User: The target is a helix-turn-helix transcriptional regulator from Actinomycetes.

Target sequence: MSSEAAPTRPRVCGIADALVLVGDRWALLALRELGFGVGRFNDIQVNTGAPRASLSARLRSLEEGGLVERRRYSEHPPRDEYLLTEAGRELLPVLADLRAWGEKYASPIVRGTSP

Starting minibinder: EKLPSPKVRRIVREAYQTKLRATYAVEQDPNPSIATLRRYRSQINGYLRMIREGRLSELHPLVLRFQDAEYSAMVARLERKIRALQ

The predicted pose of the binder on its target:
């Protein structure tokens, strides 16, 4: 009797670890907006099209993961905005490369137009 | 040579962000006017000029590099749409 399936042994990988933090389209699109300097929740929501609950959960996960933080920018009235941390800012080159790749290879499929 | 206060820099940046928000809407428009496309290209190029002239130095260098790349790609897309309508 030799046909038992082997247990899985997932590869240890920094890509896999990164995806734990940013492996959601709303997480990546929120990071994109923060790269543009758009840090208010309602503005991020409008620009991403994310459902509010999904965006709230993703921003919380990004904050807990140390990629974003909240900062008070007005005292009267009190107002907060989301900002990239140092770790979050270091993802911006990755997002720019993803956009360039997406324009070349994904947009023709998704939108039916050449870049 | 002295940088404006942080409050002034934030107000200027937010004013530009408000202008640039409309360019997102115009890219979603399936039939925009050529005049609207040209106006938004001009607004994005004005912001890019500020980046390249060092007038937004309160922003982190990685943020500036990202915005330069992404807004330059936006201009290229607007220019292609303008050419297609001419």

Advisor: All structures and outcomes here are computed predictions, untested by experiment.

User: Does the binder's H60D variant represent an improvement in binding?

Advisor: No, predicted binding is about the same, so the starting design remains the template. H60, in a loop, rests against target R89. Aspartate keeps that contact and adds a salt bridge, but the charge pairing brings no evident benefit.

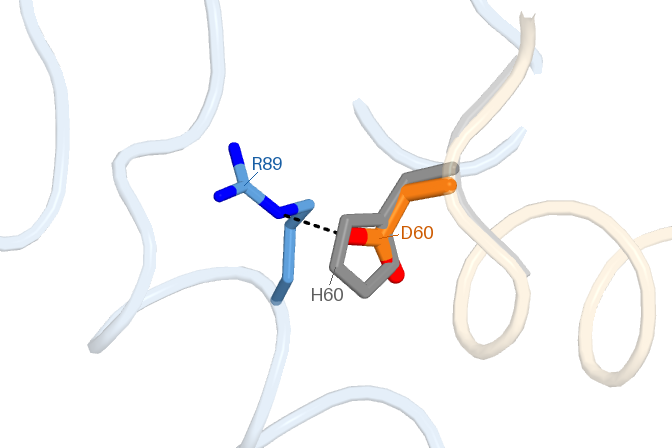
H60D beside target R89, with the old side chain gray, the new one orange and the target residue blue. Throughout, dashed lines are the polar contacts of just the one model drawn; some don't hold up in repeat predictions, and the text doesn't count them.

User: What is your best estimate of whether Y71W/A73D/R80M strengthens, weakens or preserves binding?

Advisor: Weakens, by this estimate. In helix 3, W71 still meets target F36, but D73 trades contact with target R99 for a place near the like-charged target E103, and M80 loses target P115. The binder shifts, bringing its N-terminus onto target R71 and L83 and breaking R21's salt bridge to target D43. Repulsion may contribute, though no change is isolated.

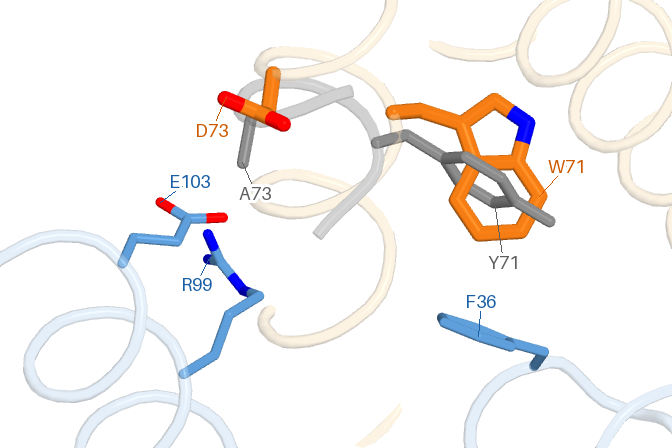
A73D and Y71W with target F36, R99 and E103.

User: Could R21I/V63Y/E70I boost binding?

Advisor: Yes, it is predicted to, and this becomes the template. In helix 3, V63 touches only target R89, whereas Y63 also reaches target G35, L84 and L92. I21 and I70 give up salt bridges to target D43 and R99, respectively. The binder also repositions, so that Y16 hydrogen-bonds to target E33, R9 pairs with target E81 and L3 meets target L83. The tyrosine's broader packing plausibly helps, but the three changes cannot be separated here.

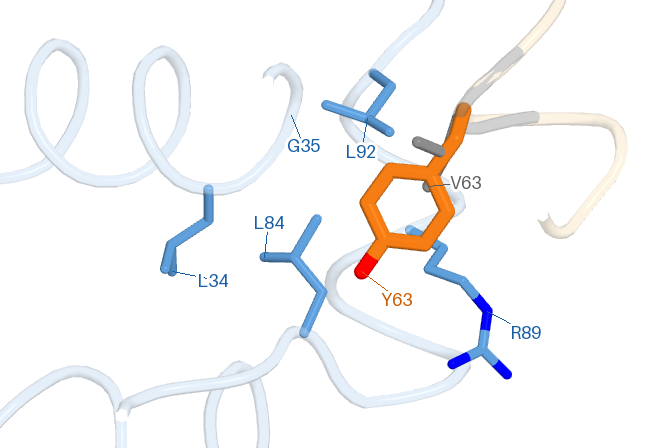
V63Y with target L34, G35, L84, R89 and L92.

User: Is E1M/Q28R/L62A an improvement?

Advisor: No, modelled binding is neither better nor worse, and the template stays. M1 keeps a backbone hydrogen bond to target R71, which needs no particular side chain, and position 28 stays off the interface. A62 retains target R89 but loses target E90 and P93. Meanwhile Y63 gains a hydrogen bond to the backbone of target L84, and F66 loses target R32. These effects may cancel.

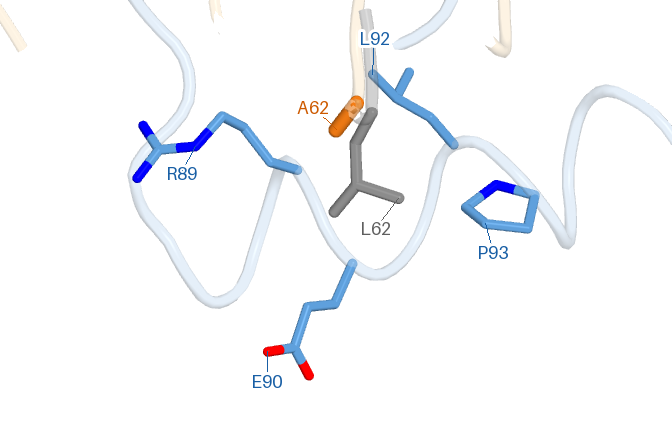
L62A with target R89, E90, L92 and P93.

User: Would you expect L20T/Y71L to strengthen, weaken or preserve binding?

Advisor: Weaken, by this estimate. L20, in helix 1, only grazes target N47, and T20 has no lasting contact. L71 still touches target F36, as V12 now does. Leucine may replace an aromatic partner for F36 poorly, but L20T could also be responsible.

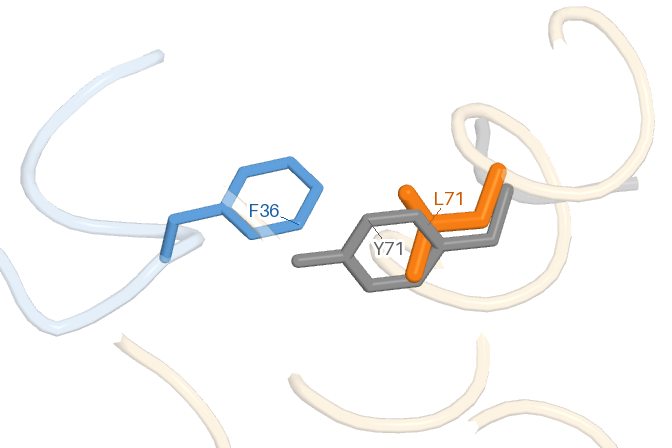
Y71L beside target F36.

User: Could A73V boost binding?

Advisor: No, it is predicted to reduce it. In helix 3, alanine just brushes target R99 and E103, while valine sits against R99. F66 loses target R32, but that also happens harmlessly in E1M/Q28R/L62A. The contacts leave the drop unexplained.

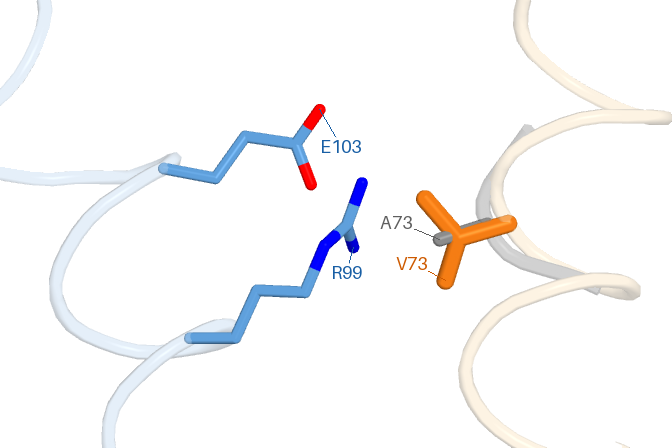
A73V with target R99 and E103.

User: Does Y16R/H60D/Y71F represent an improvement?

Advisor: No, a large predicted regression, with no reliable placement of the binder. In the template, Y16 in helix 1 hydrogen-bonds to target E33 and lies against target F36 and V38. Arginine could in principle pair with E33, but lacks the ring to cover that nonpolar patch. The other two changes may matter too.

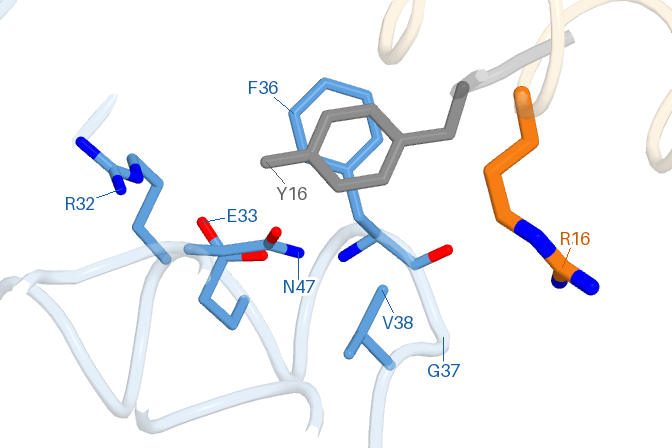
Y16R with target E33, F36, V38 and their neighbours.

User: Does Y16R/Y71F strengthen, weaken or preserve binding?

Advisor: Weakens it greatly, by this estimate, and again no dependable complex emerges. The failure therefore does not require H60D. F71 keeps a ring that could meet target F36, which makes Y16R the likelier cause.

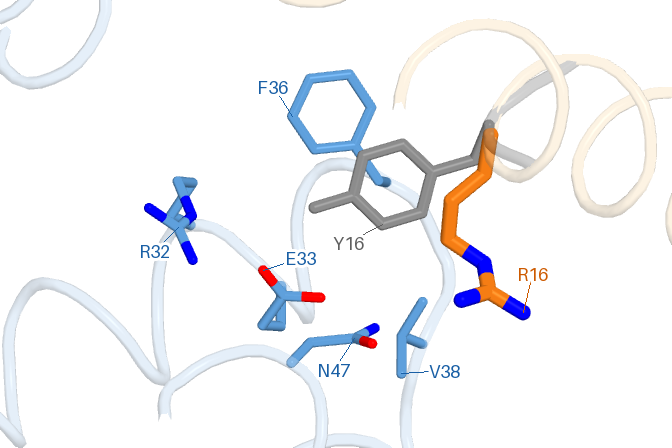
Y16R laid onto the template's pose, near target E33, F36 and V38.

User: Could E1D/Y16P/F66L boost binding?

Advisor: No, predicted binding falls sharply, and the binder's position is uncertain. Proline removes Y16's ring and may distort helix 1. F66, in helix 3, nestles among target R32, G35, F36, L92, L95 and A96, a space leucine may underfill. Either probably matters more than E1D, since E1 bonds through its backbone.

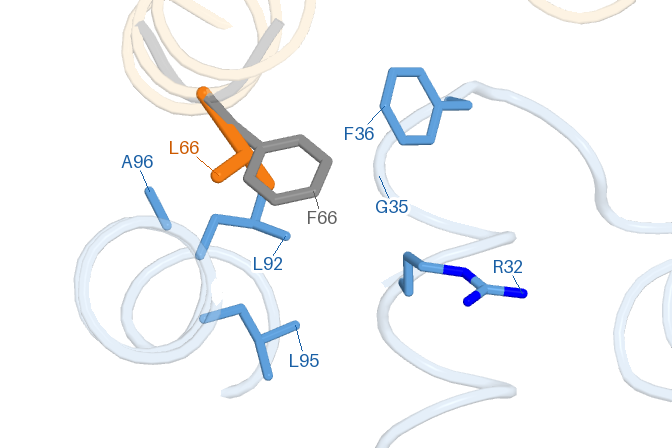
F66L laid onto the template's pose, among target R32, G35, F36, L92, L95 and A96.

User: Is R65W/F66L an improvement?

Advisor: No, a large computed regression, without a trustworthy bound structure. Y16 is intact this time, adding to the suspicion on F66L. However, a bulky tryptophan where R65 leans on target P93 could be disruptive too.

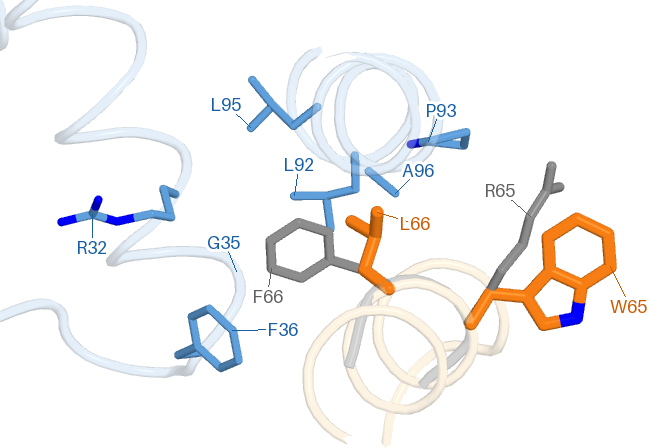
R65W/F66L laid onto the template's pose, near target F36, L92, P93 and A96.

User: What is your estimate for L3R/R80K: stronger, weaker or preserved binding?

Advisor: Stronger, by this estimate, and it becomes the template. In the N-terminal loop, L3 touches target R71 and L83. R3 stays against target R71 despite their like charges, reaches target Y73 and forms a salt bridge with target E81, which R9 relinquishes. F66 loses target R32. R80 hardly reaches target E103 and K80 has no stable partner, so L3R is the likelier contributor.

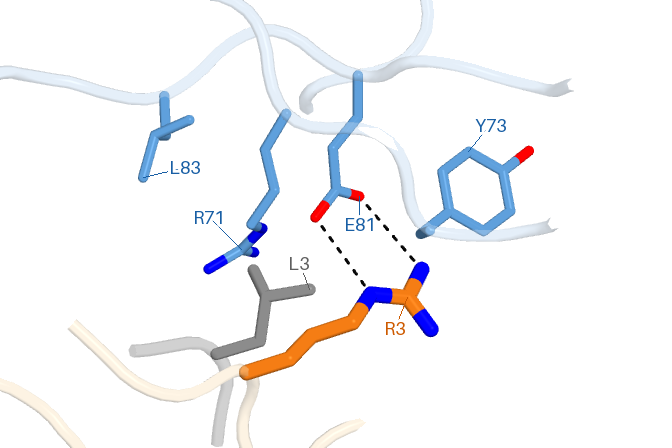
L3R with target R71, Y73, E81 and L83.

User: Could E27W/A69S/A73E boost binding?

Advisor: No, predicted binding stays level, so the template is kept. In helix 1, W27 exchanges a salt bridge to target R111 for packing against target R111 and T113. S69 only skims the surface. E73 pairs with target R99 but lies near the negative target E103, and H60 gains a hydrogen bond to target R89. Gains and losses seem to balance.

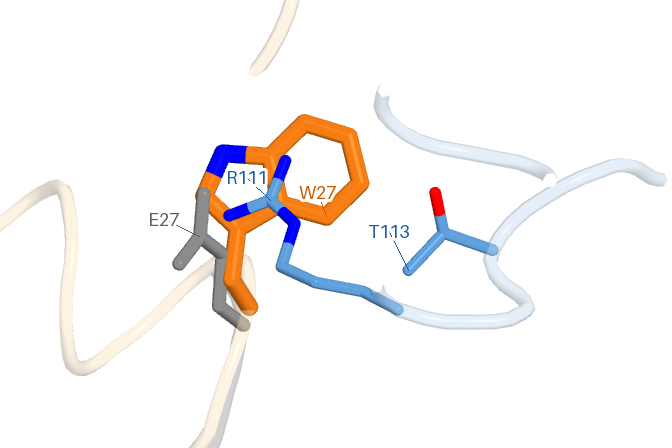
E27W with target R111 and T113.

User: Does Y16M/L20R improve binding?

Advisor: No, it is a large predicted regression, with no convincing docking. Methionine is nonpolar but offers neither Y16's ring nor its hydroxyl for target E33. L20R also puts a long, charged side chain near target N47, so the cause remains ambiguous.

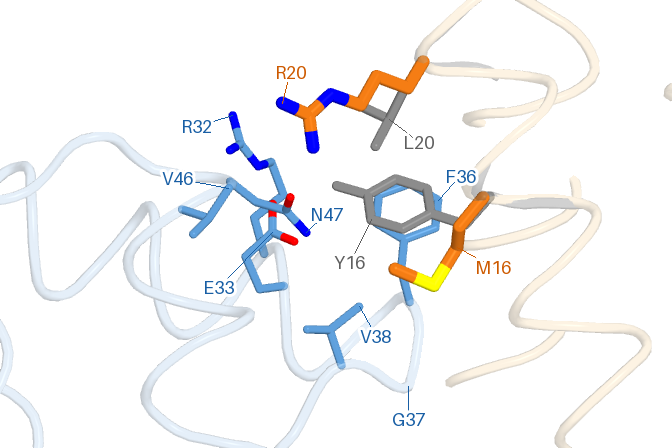
Y16M/L20R laid onto the template's pose, near target E33, F36, V38 and N47.

User: Would R3E/V12S/L62Y strengthen, weaken or preserve binding?

Advisor: Weaken it greatly, by this estimate, leaving the bound arrangement unresolved. E3 reverses the charge that pairs with target E81, S12 removes a small nonpolar group near target F36, and Y62 adds bulk where leucine meets target R89, E90 and P93. Repulsion and crowding are both plausible.

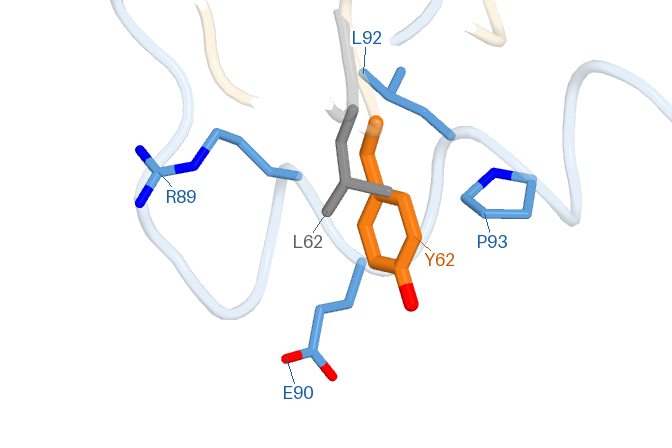
L62Y with target R89, E90, L92 and P93.

User: Could I70E boost binding?

Advisor: Yes, modelled binding rises, and this becomes the template. Glutamate keeps isoleucine's contacts with target F36 and R99, adds target A96 and restores the salt bridge to target R99. K19 also meets target F36, H60 hydrogen-bonds to target R89, and A69's backbone bonds to target R99. This single reversal suggests that R21I/V63Y/E70I succeeds despite E70I.

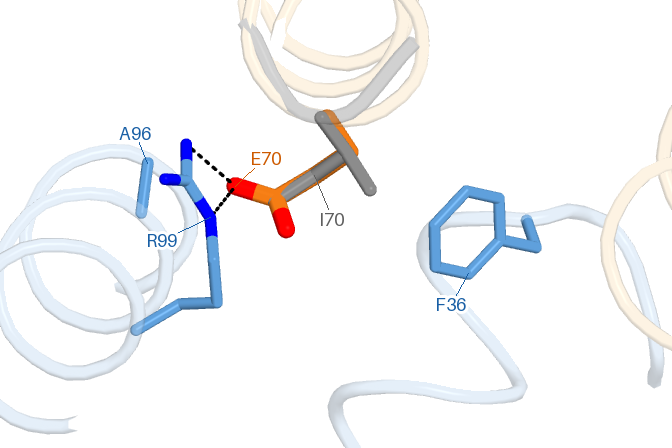
I70E with target F36, A96 and R99.

User: Does H60N/Y63Q represent an improvement?

Advisor: No, a large predicted regression. N60 touches target R89 without histidine's hydrogen bond. Q63 bonds to the backbone of target L34 but loses target G35 and L84. The binder shifts, and R3 leaves target R71. New contacts, including Q17's bond to the backbone of target F36, apparently cannot compensate. The lost ring is a likely cause, though not isolated.

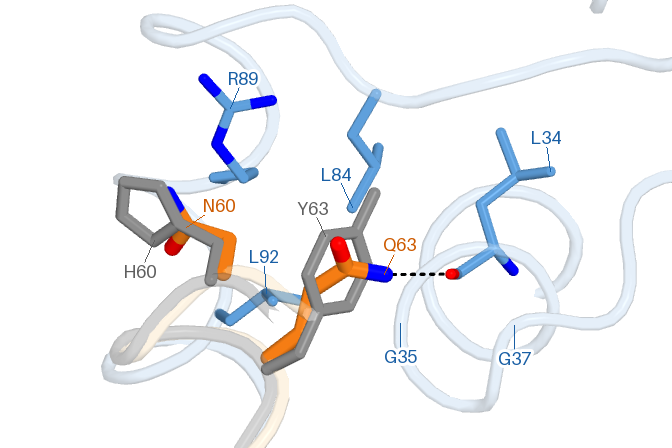
H60N/Y63Q with target L34, G35, L84, R89 and L92.

User: Does Y16H strengthen, weaken or preserve binding?

Advisor: Weakens, by this estimate. Histidine still lies against target F36 and V38, but loses both the hydrogen bond and the packing with target E33. This lone change suggests that a smaller ring does only part of tyrosine's job, and that reaching E33 matters.

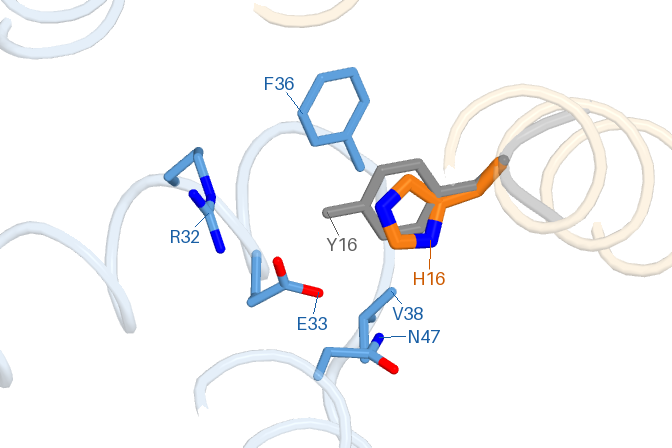
Y16H with target E33, F36, V38 and their neighbours.

User: Could Y16R/F66W boost binding?

Advisor: No, it is expected to reduce binding severely, and no credible pose is found. Two rings that meet target F36 change together. Tryptophan may be too large for F66's site, but every variant with Y16R fares this badly, so F66W cannot be judged separately.

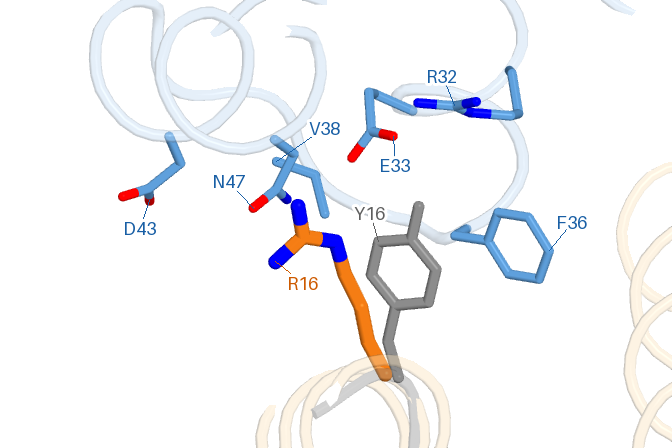
Y16R laid onto the template's pose, near target E33, F36, V38 and D43.

User: Which design is best overall?

Advisor: The template reached with I70E, whose predicted binding is far better than the start's and whose interface is modelled with confidence. It carries L3R/R21I/V63Y/R80K, with position 70 back to its original glutamate.

Final sequence: EKRPSPKVRRIVREAYQTKLIATYAVEQDPNPSIATLRRYRSQINGYLRMIREGRLSELHPLYLRFQDAEYSAMVARLEKKIRALQ

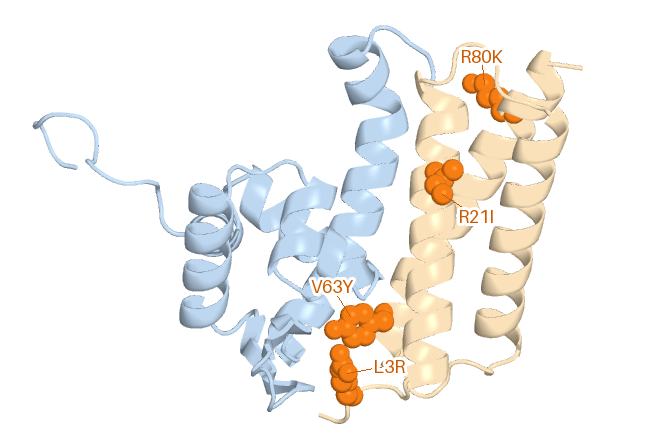
The final complex, with the target pale blue, the binder pale orange and the side chains that differ from the start as orange spheres.

User: What does this target want from a binder?

Advisor: The predictions favor aromatic side chains around target F36 and the neighbouring nonpolar surface. Binder Y16 has the most direct support, covering target F36 and V38 while bonding to target E33. Combined changes suggest keeping F66 against target F36, L92 and A96, Y63 against target G35, L84 and L92, and Y71 against target F36.

Around this core, they favor complementary charges: glutamate at binder position 70 for target R99, and probably arginine at position 3 for target E81. An extra salt bridge is no guarantee, as H60D shows.

They argue against replacing binder Y16 or putting valine at position 73. More tentatively, they disfavor removing the rings at binder positions 63, 66 and 71, adding bulk at 62, or reversing the charge at 3.